Reading a minibinder's interface, one variant at a time

A leucine sits on a helix of our target, a MOSC domain-containing protein from Pseudomonadota, with a lysine beside it and a methionine and a second leucine about a turn away. We follow a 70-residue minibinder through a ranked series of variants against this site. Every structure and binding effect here is predicted by computer, and none is measured.

The target sequence is: MSGRLGGIARHDRPRGAVETLDHVSVSRELGVRGDLRGAIRPGKSGRRQVSLIEAESWQAALAALQLSADQWLPWHVRRANLLVEGIRLPREAGKVIAIGSTLRIETTCECDPCSRMDEILPGLKLALMLDWRGGVLGRVLTDGEIAIGDEVRIEE

The starting binder is: NRPGANDTPAQAAERRSLMKQMEEYLLKLSKHPKYASYLARFERIEKYGAYLKDARAFVAELENEVKASQ

Backbone model:
């Protein structure tokens, strides 16, 4: 089963504006280049280095709420780094997500939504808690250059 | 000891069903004035468990609020 990279986002400061990108360097040292959480702090494992969300999970979370047509929210409101489409990400640690030719990301844990999601849209936190819809965290195993449209797959 | 530690298979199945019902009702109550308090109660139940009697009562309370909001 393979999918594709549908979006790239970063922010360089807490609560700072989200920047979306068409392409980016991703490395073991810096994660998604320019992202606040990309560099691994001394003594830390990098458990939260990169965050990924399924487009289908974002849509399912919004669909679970009683929204009017004008309440649509773009995926990067979640503040995840990478949007993947057409693939189910592993709901467990230690799996490898491959993006493009060289980038490899090892899954670490669920990206738990926080109460700020409900400040944005009441019910969003709970909707994102279901089935890891809030995303998957990981750390970079192998550096890569990625672009929107790159293949996404799960390696053994 | 944690509620549910000694569940029979039937009790465990009921507990899972009640937790799923809480989730479903809460999503319909996201605009309710007490939503934050209901969510906090759900989160405590998820973390610490609840006796089946208390879980059933909470589901009934949530169900009544859903019906009242329709």
């Amino acid at each position: 089963m393979s999918g594709r990279l549908g979006g790239i986002a970063r922010h360089d400061r807490p609560r700072g504006a989200v920047e979306t990108l068409d392409h980016v360097s991703v490395s073991r040292e810096l994660g998604v280049r320019g992202d606040l959480r990309g560099a691994i702090r001394p003594g830390k494992s990098g458990r939260r280095q990169v965050s990924l969300i399924e487009a289908e999970s974002w849509q399912a979370a919004l669909a679970a709420l009683q929204l009017s047509a004008d309440q649509w929210l773009p995926w990067h409101v979640r503040r995840a780094n990478l949007l993947v489409e057409g693939i189910r990400l592993p709901r467990e640690a230690g799996k490898v997500i491959a993006i493009g030719s060289t980038l490899r990301i090892e899954t670490t844990c669920e990206c738990d939504p926080c109460s700020r999601m409900d400040e944005i849209l009441p019910g969003l936190k709970l909707a994102l808690m279901l089935d890891w819809r809030g995303g998957v965290l990981g750390r970079v195993l192998t550096d890569g250059e990625i672009a929107i449209g790159d293949e996404v797959r799960i390696e053994e | 000891n944690r509620p549910g530690a000694n569940d029979t298979p039937a009790q465990a199945a009921e507990r899972r069903s009640l937790m799923k019902q809480m989730e479903e009702y809460l999503l319909k109550l996201s605009k309710h004035p007490k939503y934050a308090s209901y969510l906090a109660r759900f989160e405590r139940i998820e973390k610490y468990g609840a006796y089946l009697k208390d879980a059933r009562a909470f589901v009934a309370e949530l169900e009544n609020e859903v019906k009242a909001s329709q």

Each variant is built on the running best and compared with it. Substitutions are always in the binder.

The starting design has no dependable pose, so we cannot say what its loop residue S30 or third-helix residue E65 touches. Do S30→T and E65→A together cost us anything in binding? No, the pair gains predicted binding and becomes the running best. T30 rests against the target's P122, while A65 makes no lasting contact. Threonine's extra methyl group may suit the proline ring, but we cannot divide the credit between the two substitutions.

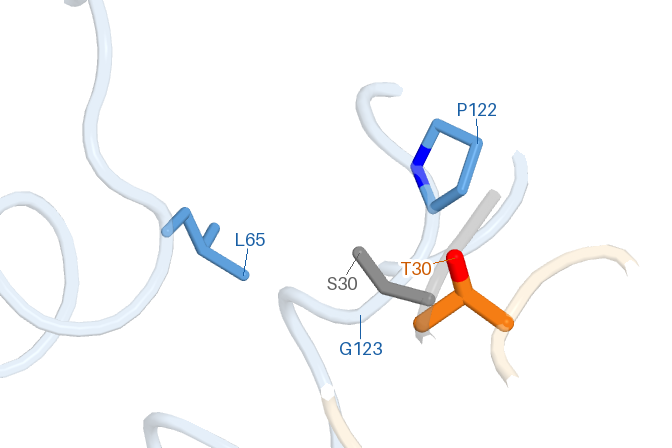
S30→T is shown near target L65, P122 and G123, with the old side chain gray, the new one orange and the target's residues blue. The close-ups each come from a single predicted structure, whose polar contacts are dashed; the discussion ignores those that don't recur across predictions.

E43, on the binder's second helix, forms a salt bridge with target K125 and lies against M129. Would the E43→Y variant bind less well than the running best? Yes, far less well in the prediction, and no reliable pose remains. Tyrosine is bulky and uncharged, so the lost pairing with lysine is a likely cause.

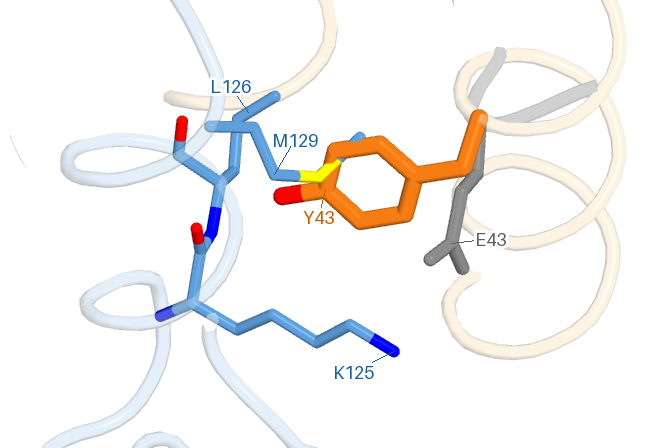
E43→Y is overlaid on the earlier design's pose, beside target K125, L126 and M129.

Neither A10 on the binder's first helix nor I45 on its second keeps in touch with the target. Briefly, what do A10→E and I45→F do to binding? They have essentially no predicted effect, and we keep neither. The new side chains also stay clear of the target, which probably explains the tolerance.

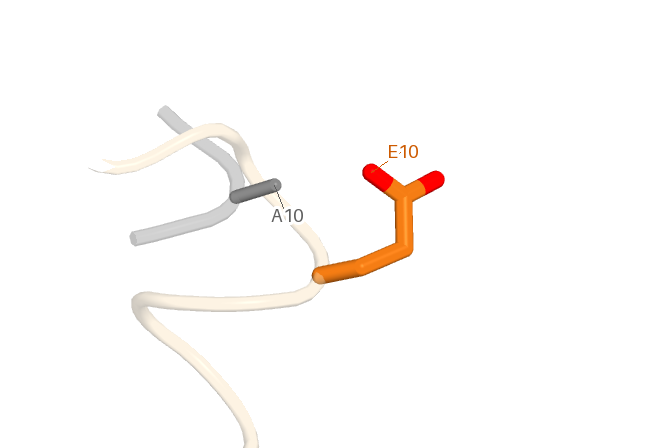
A10→E is shown with no target residue near enough to draw.

E23, on the binder's first helix, touches target L130 and pairs with R133, while binder E43 meets target K125 and M129. Could E23→A with E43→D give a tighter hold? No, the modelled hold is looser, and the binder's placement becomes uncertain. Alanine removes one charge and aspartate shortens the reach of another, so both salt bridges may suffer, though their effects cannot be separated.

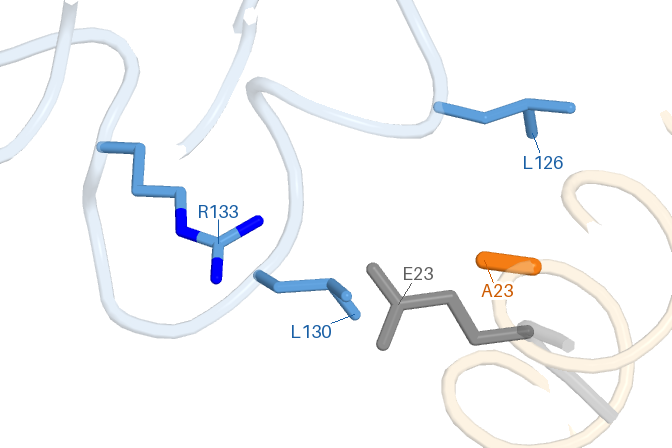
E23→A is shown with target L126, L130 and R133.

E43→Q keeps roughly the shape of the side chain that meets target K125 and M129, but makes it neutral. Does that cost us anything? Yes, much of the predicted binding is lost, along with any settled pose. Glutamine and tyrosine differ greatly in shape and both fare badly, which suggests that this position needs its negative charge.

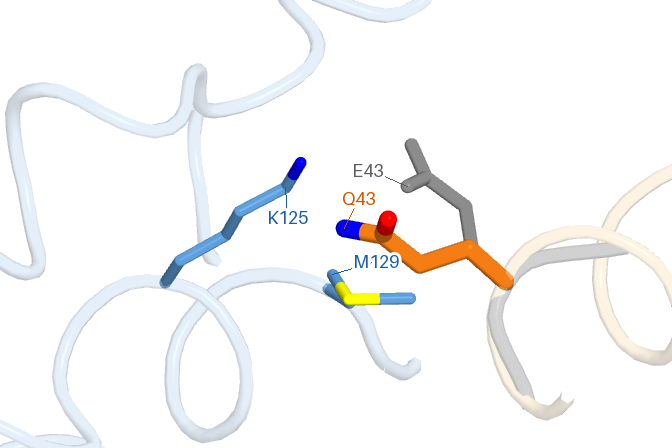
E43→Q is overlaid on the earlier design's pose, beside target K125 and M129.

E24, on the binder's first helix, has no regular partner on the target. Would the E24→F variant bind less well? No, it is predicted to bind better, and it becomes the running best. F24 has no regular partner either, but contacts appear elsewhere: binder M19 meets target L130, binder L27 meets target G123, and binder E46 comes near the similarly charged target E110. The benefit seems indirect, perhaps arising from a shift in how the helix sits.

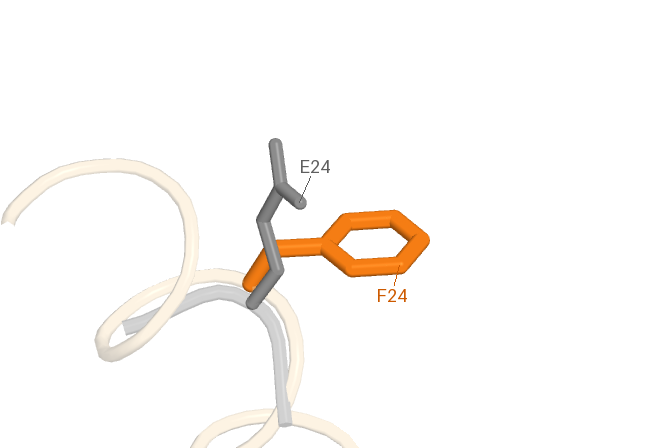
E24→F is shown with no target residue within drawing range.

L26, also on the binder's first helix, leans on target L126, the leucine we began with. In short, how does L26→N affect binding? It greatly improves predicted binding, and we carry it forward. N26 still touches L126, while binder L27 now reaches target L65 and binder Y35 reaches L126. Two leucines look like a natural match, but the slightly smaller asparagine may give its neighbours room to close around the target.

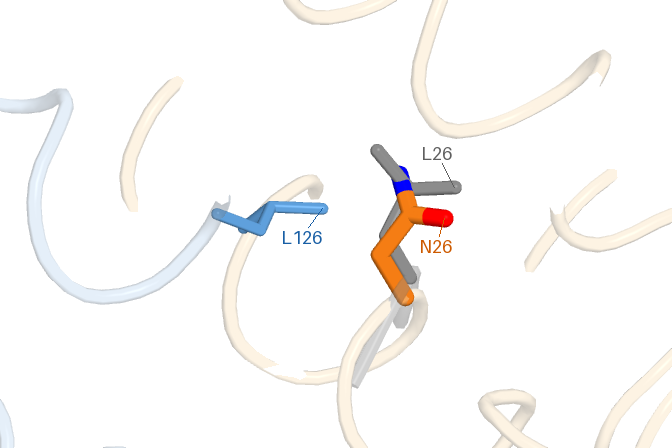
L26→N is shown beside target L126.

On the binder's second helix, E46 lies against target M129 and near E110, and K47 forms a salt bridge with target D112. Could E46→S with K47→Q tighten the hold? No, the computed hold is looser. Neither new residue keeps a steady contact. Any relief from separating two negative charges is apparently outweighed by losing the packing, the salt bridge or both.

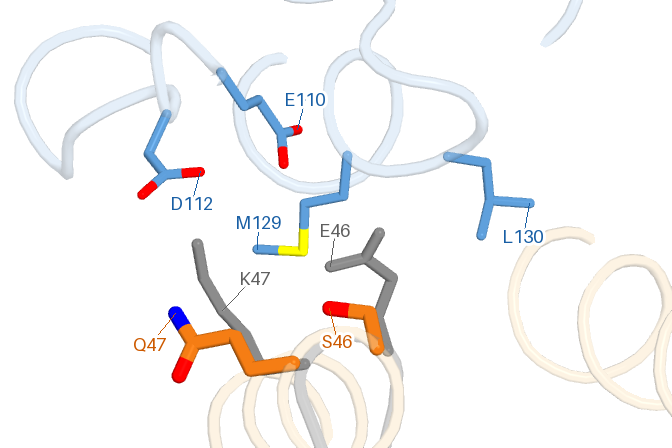
E46→S and K47→Q are shown with target E110, D112, M129 and L130.

The binder's N26 sits against target L126. Is there a price for N26→H? Yes, predicted binding falls sharply. Histidine still touches L126, but binder E23 and Y35 both lose their contact with it. The ring may crowd them out, which would fit the earlier comparison: Y35 reaches L126 with asparagine at position 26, but with neither of the larger residues, leucine and histidine.

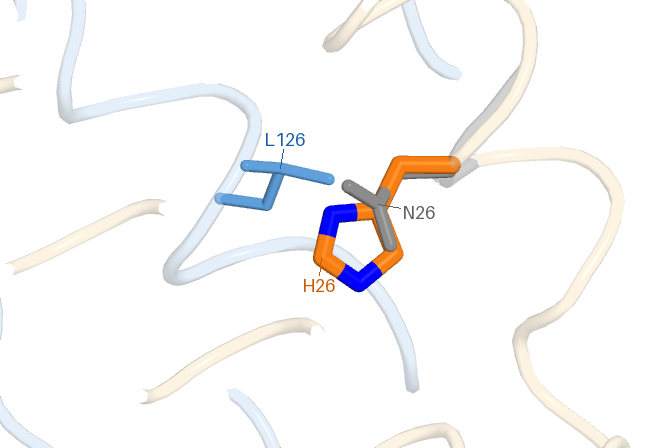
N26→H is shown beside target L126.

Y35, on the binder's second helix, also rests on target L126. Would the Y35→F variant, which removes the hydroxyl group, bind less well than the running best? Yes, it is expected to bind far less well. The ring still meets L126, so the contacts do not explain the drop. The hydroxyl may have a polar or structural role, but that is a guess.

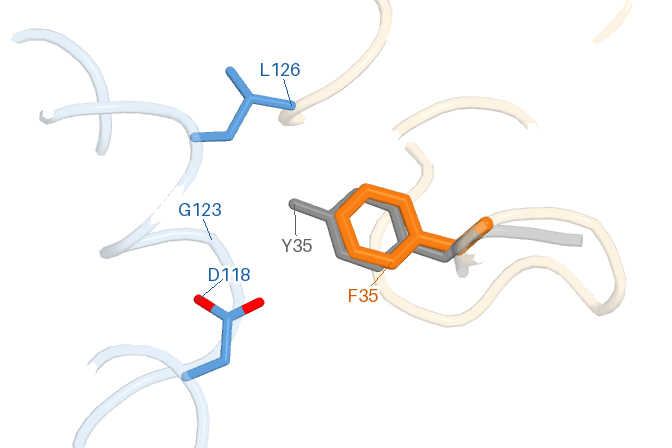
Y35→F is shown with target D118, G123 and L126.

From the binder's first helix, L27 nestles among target A64, L65, G123 and L126. Put briefly, what does L27→I do to binding? It severely impairs it in the model. Isoleucine keeps A64, L65 and L126 but misses G123, and binder Y35 comes away from L126. Though the same size as leucine, isoleucine branches closer to the backbone, so this spot probably selects for shape as well as hydrophobicity.

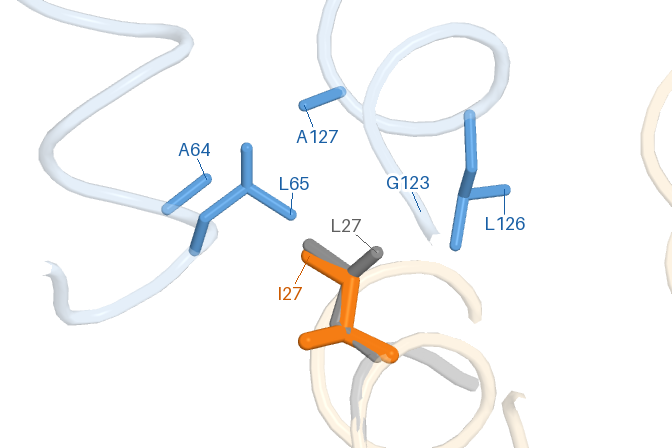
L27→I is shown among target A64, L65, G123, L126 and A127.

M19, on the binder's first helix, lies against target L130. Could M19→Y give the binder a firmer grip? No, the predicted grip is much looser. Tyrosine only grazes L130. A flexible methionine can presumably bend to fit the leucine where a rigid ring cannot.

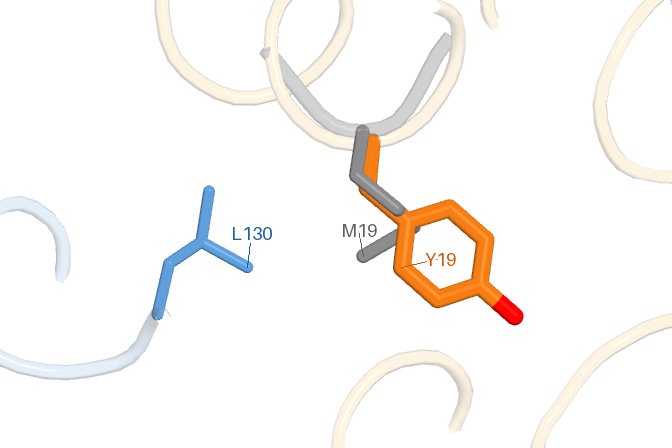
M19→Y is shown beside target L130.

While binder M19 touches target L130, L39 on the binder's second helix covers target L126 and M129. Do M19→E and L39→K cost us binding? Yes, the computed loss is large, and the variant has no trustworthy pose. Both substitutions put a charge against nonpolar side chains, where shedding water is likely to be costly. Either or both could be responsible.

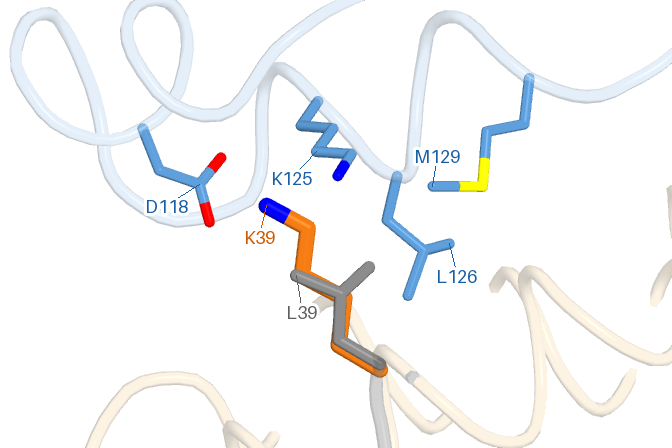
L39→K is overlaid on the earlier design's pose, near target D118, K125, L126 and M129.

A5 lies in a loop near the start of the binder and makes no lasting contact with the target. Would the A5→E variant bind less well? No, it is predicted to bind about as well, and the running best stays as it is. Glutamate finds no partner either, so a charge here probably just faces water.

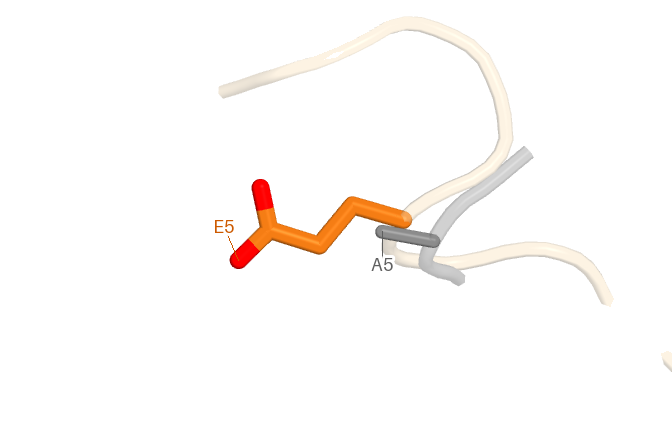
A5→E is shown with no target residue close enough to include.

Return to the binder's L27, surrounded by target A64, L65, G123 and L126. In brief, what does L27→D mean for binding? It greatly impairs predicted binding and leaves the pose unresolved. Aspartate is short and charged, and none of those neighbours offers an opposite charge. Taken with the isoleucine result, this suggests a need for both leucine's shape and its nonpolar character.

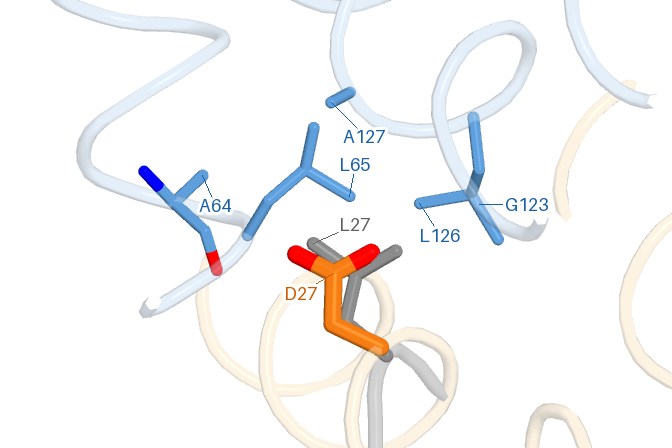
L27→D is overlaid on the earlier design's pose, among target A64, L65, G123, L126 and A127.

In the running best, E23 touches target L126 and L130 and forms a salt bridge with R133. Could E23→R strengthen the hold? No, the modelled hold is far weaker, with no convincing placement on the target. Reversing the charge would set one arginine against another, probably turning attraction into repulsion.

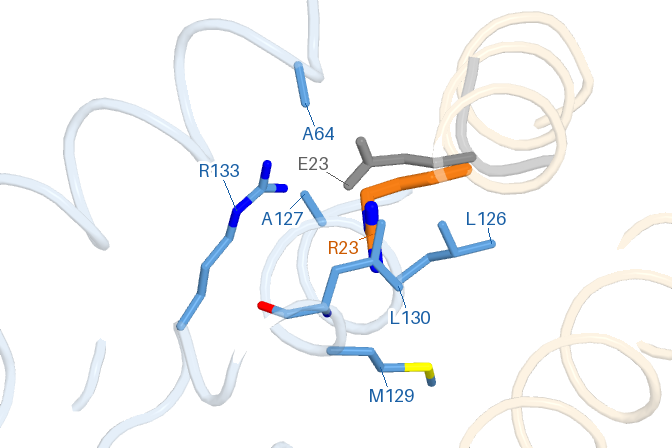
E23→R is overlaid on the earlier design's pose, with target residues including L126, L130 and R133.

The binder's E23 faces an opposite charge in target R133, whereas its E46 rests on target M129 near a like charge in E110. Do we lose anything with E23→Q and E46→H together? Yes, a great deal of predicted binding. Q23 still touches L126 and L130, H46 still touches M129, and they form hydrogen bonds to the backbone of L126 and M129 respectively. Yet the R133 salt bridge is gone, and binder K47, L27 and Y35 lose target D112, L65 and L126 respectively. The new hydrogen bonds seem poor compensation, though we cannot blame either substitution alone.

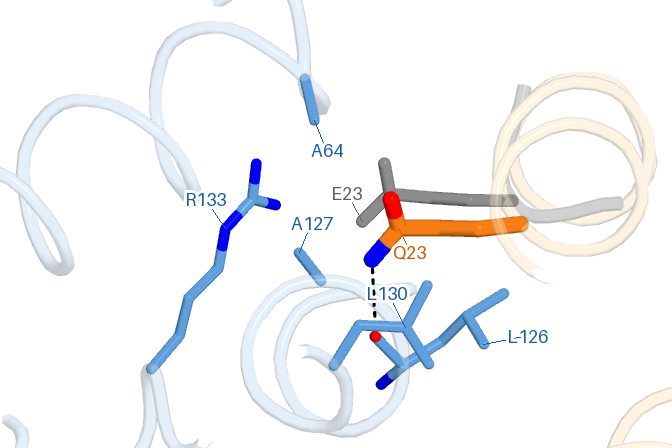
E23→Q is shown with target A64, L126, A127, L130 and R133.

E46→F takes the glutamate that lies on target M129, close to E110, and replaces it with a neutral ring. Would this variant bind less well than the running best? Yes, it is predicted to. F46 touches both M129 and L130, but binder M19 loses target L130, and binder E23 loses both target L126 and its salt bridge with R133. The ring may gain its own contact by displacing the first helix.

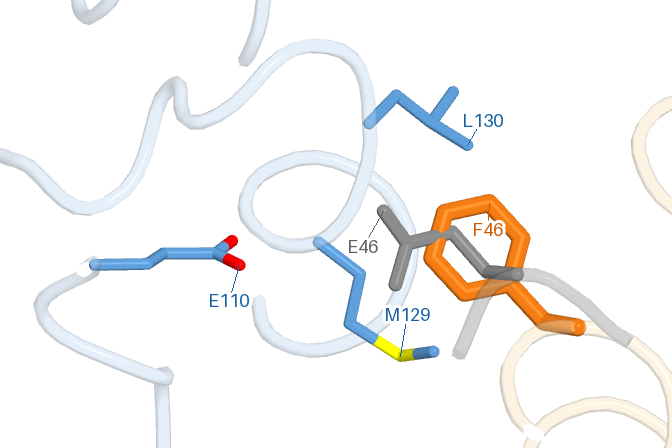
E46→F is shown with target E110, M129 and L130.

The best design overall carries E24→F, L26→N, S30→T and E65→A. It has a confidently modelled interface and is predicted to bind far better than the start.

Its sequence is: NRPGANDTPAQAAERRSLMKQMEFYNLKLTKHPKYASYLARFERIEKYGAYLKDARAFVAELENAVKASQ

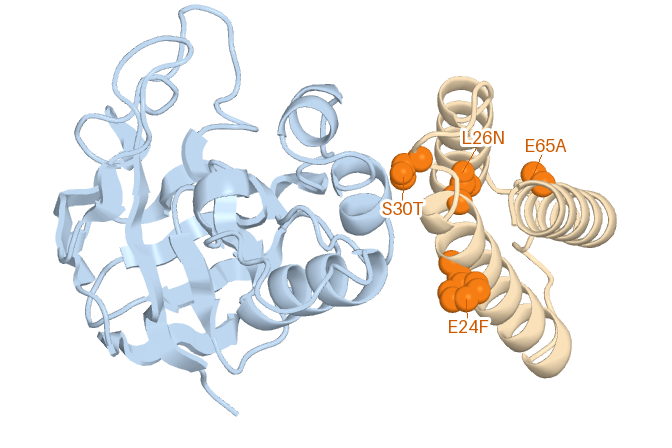
The whole final complex is shown with the target pale blue, the binder pale orange and the side chains that differ from the start as orange spheres.

What, then, does this target want from a binder? The predictions favor a close, mostly nonpolar fit around its L126, M129 and L130. On the binder, that means a flexible methionine at 19, a compact asparagine at 26, leucine at 27 and tyrosine, hydroxyl included, at 35. Binder L39 and F42 complete this surface and T30 covers target P122, although none of these is tested alone. Phenylalanine at binder position 24 is favored too, apparently through an indirect effect.

Around that patch, the predictions favor complementary charges: binder E23 with target R133, binder E43 with target K125 and, less certainly, binder K47 with target D112. They also favor keeping binder E46 on target M129 over the replacements tried, despite the nearby like charge. They argue against neutralizing or reversing the salt bridges, placing charges on the nonpolar patch, and introducing rings at binder positions 19, 26 or 46, where a side chain may fit poorly or cost its neighbours their contacts.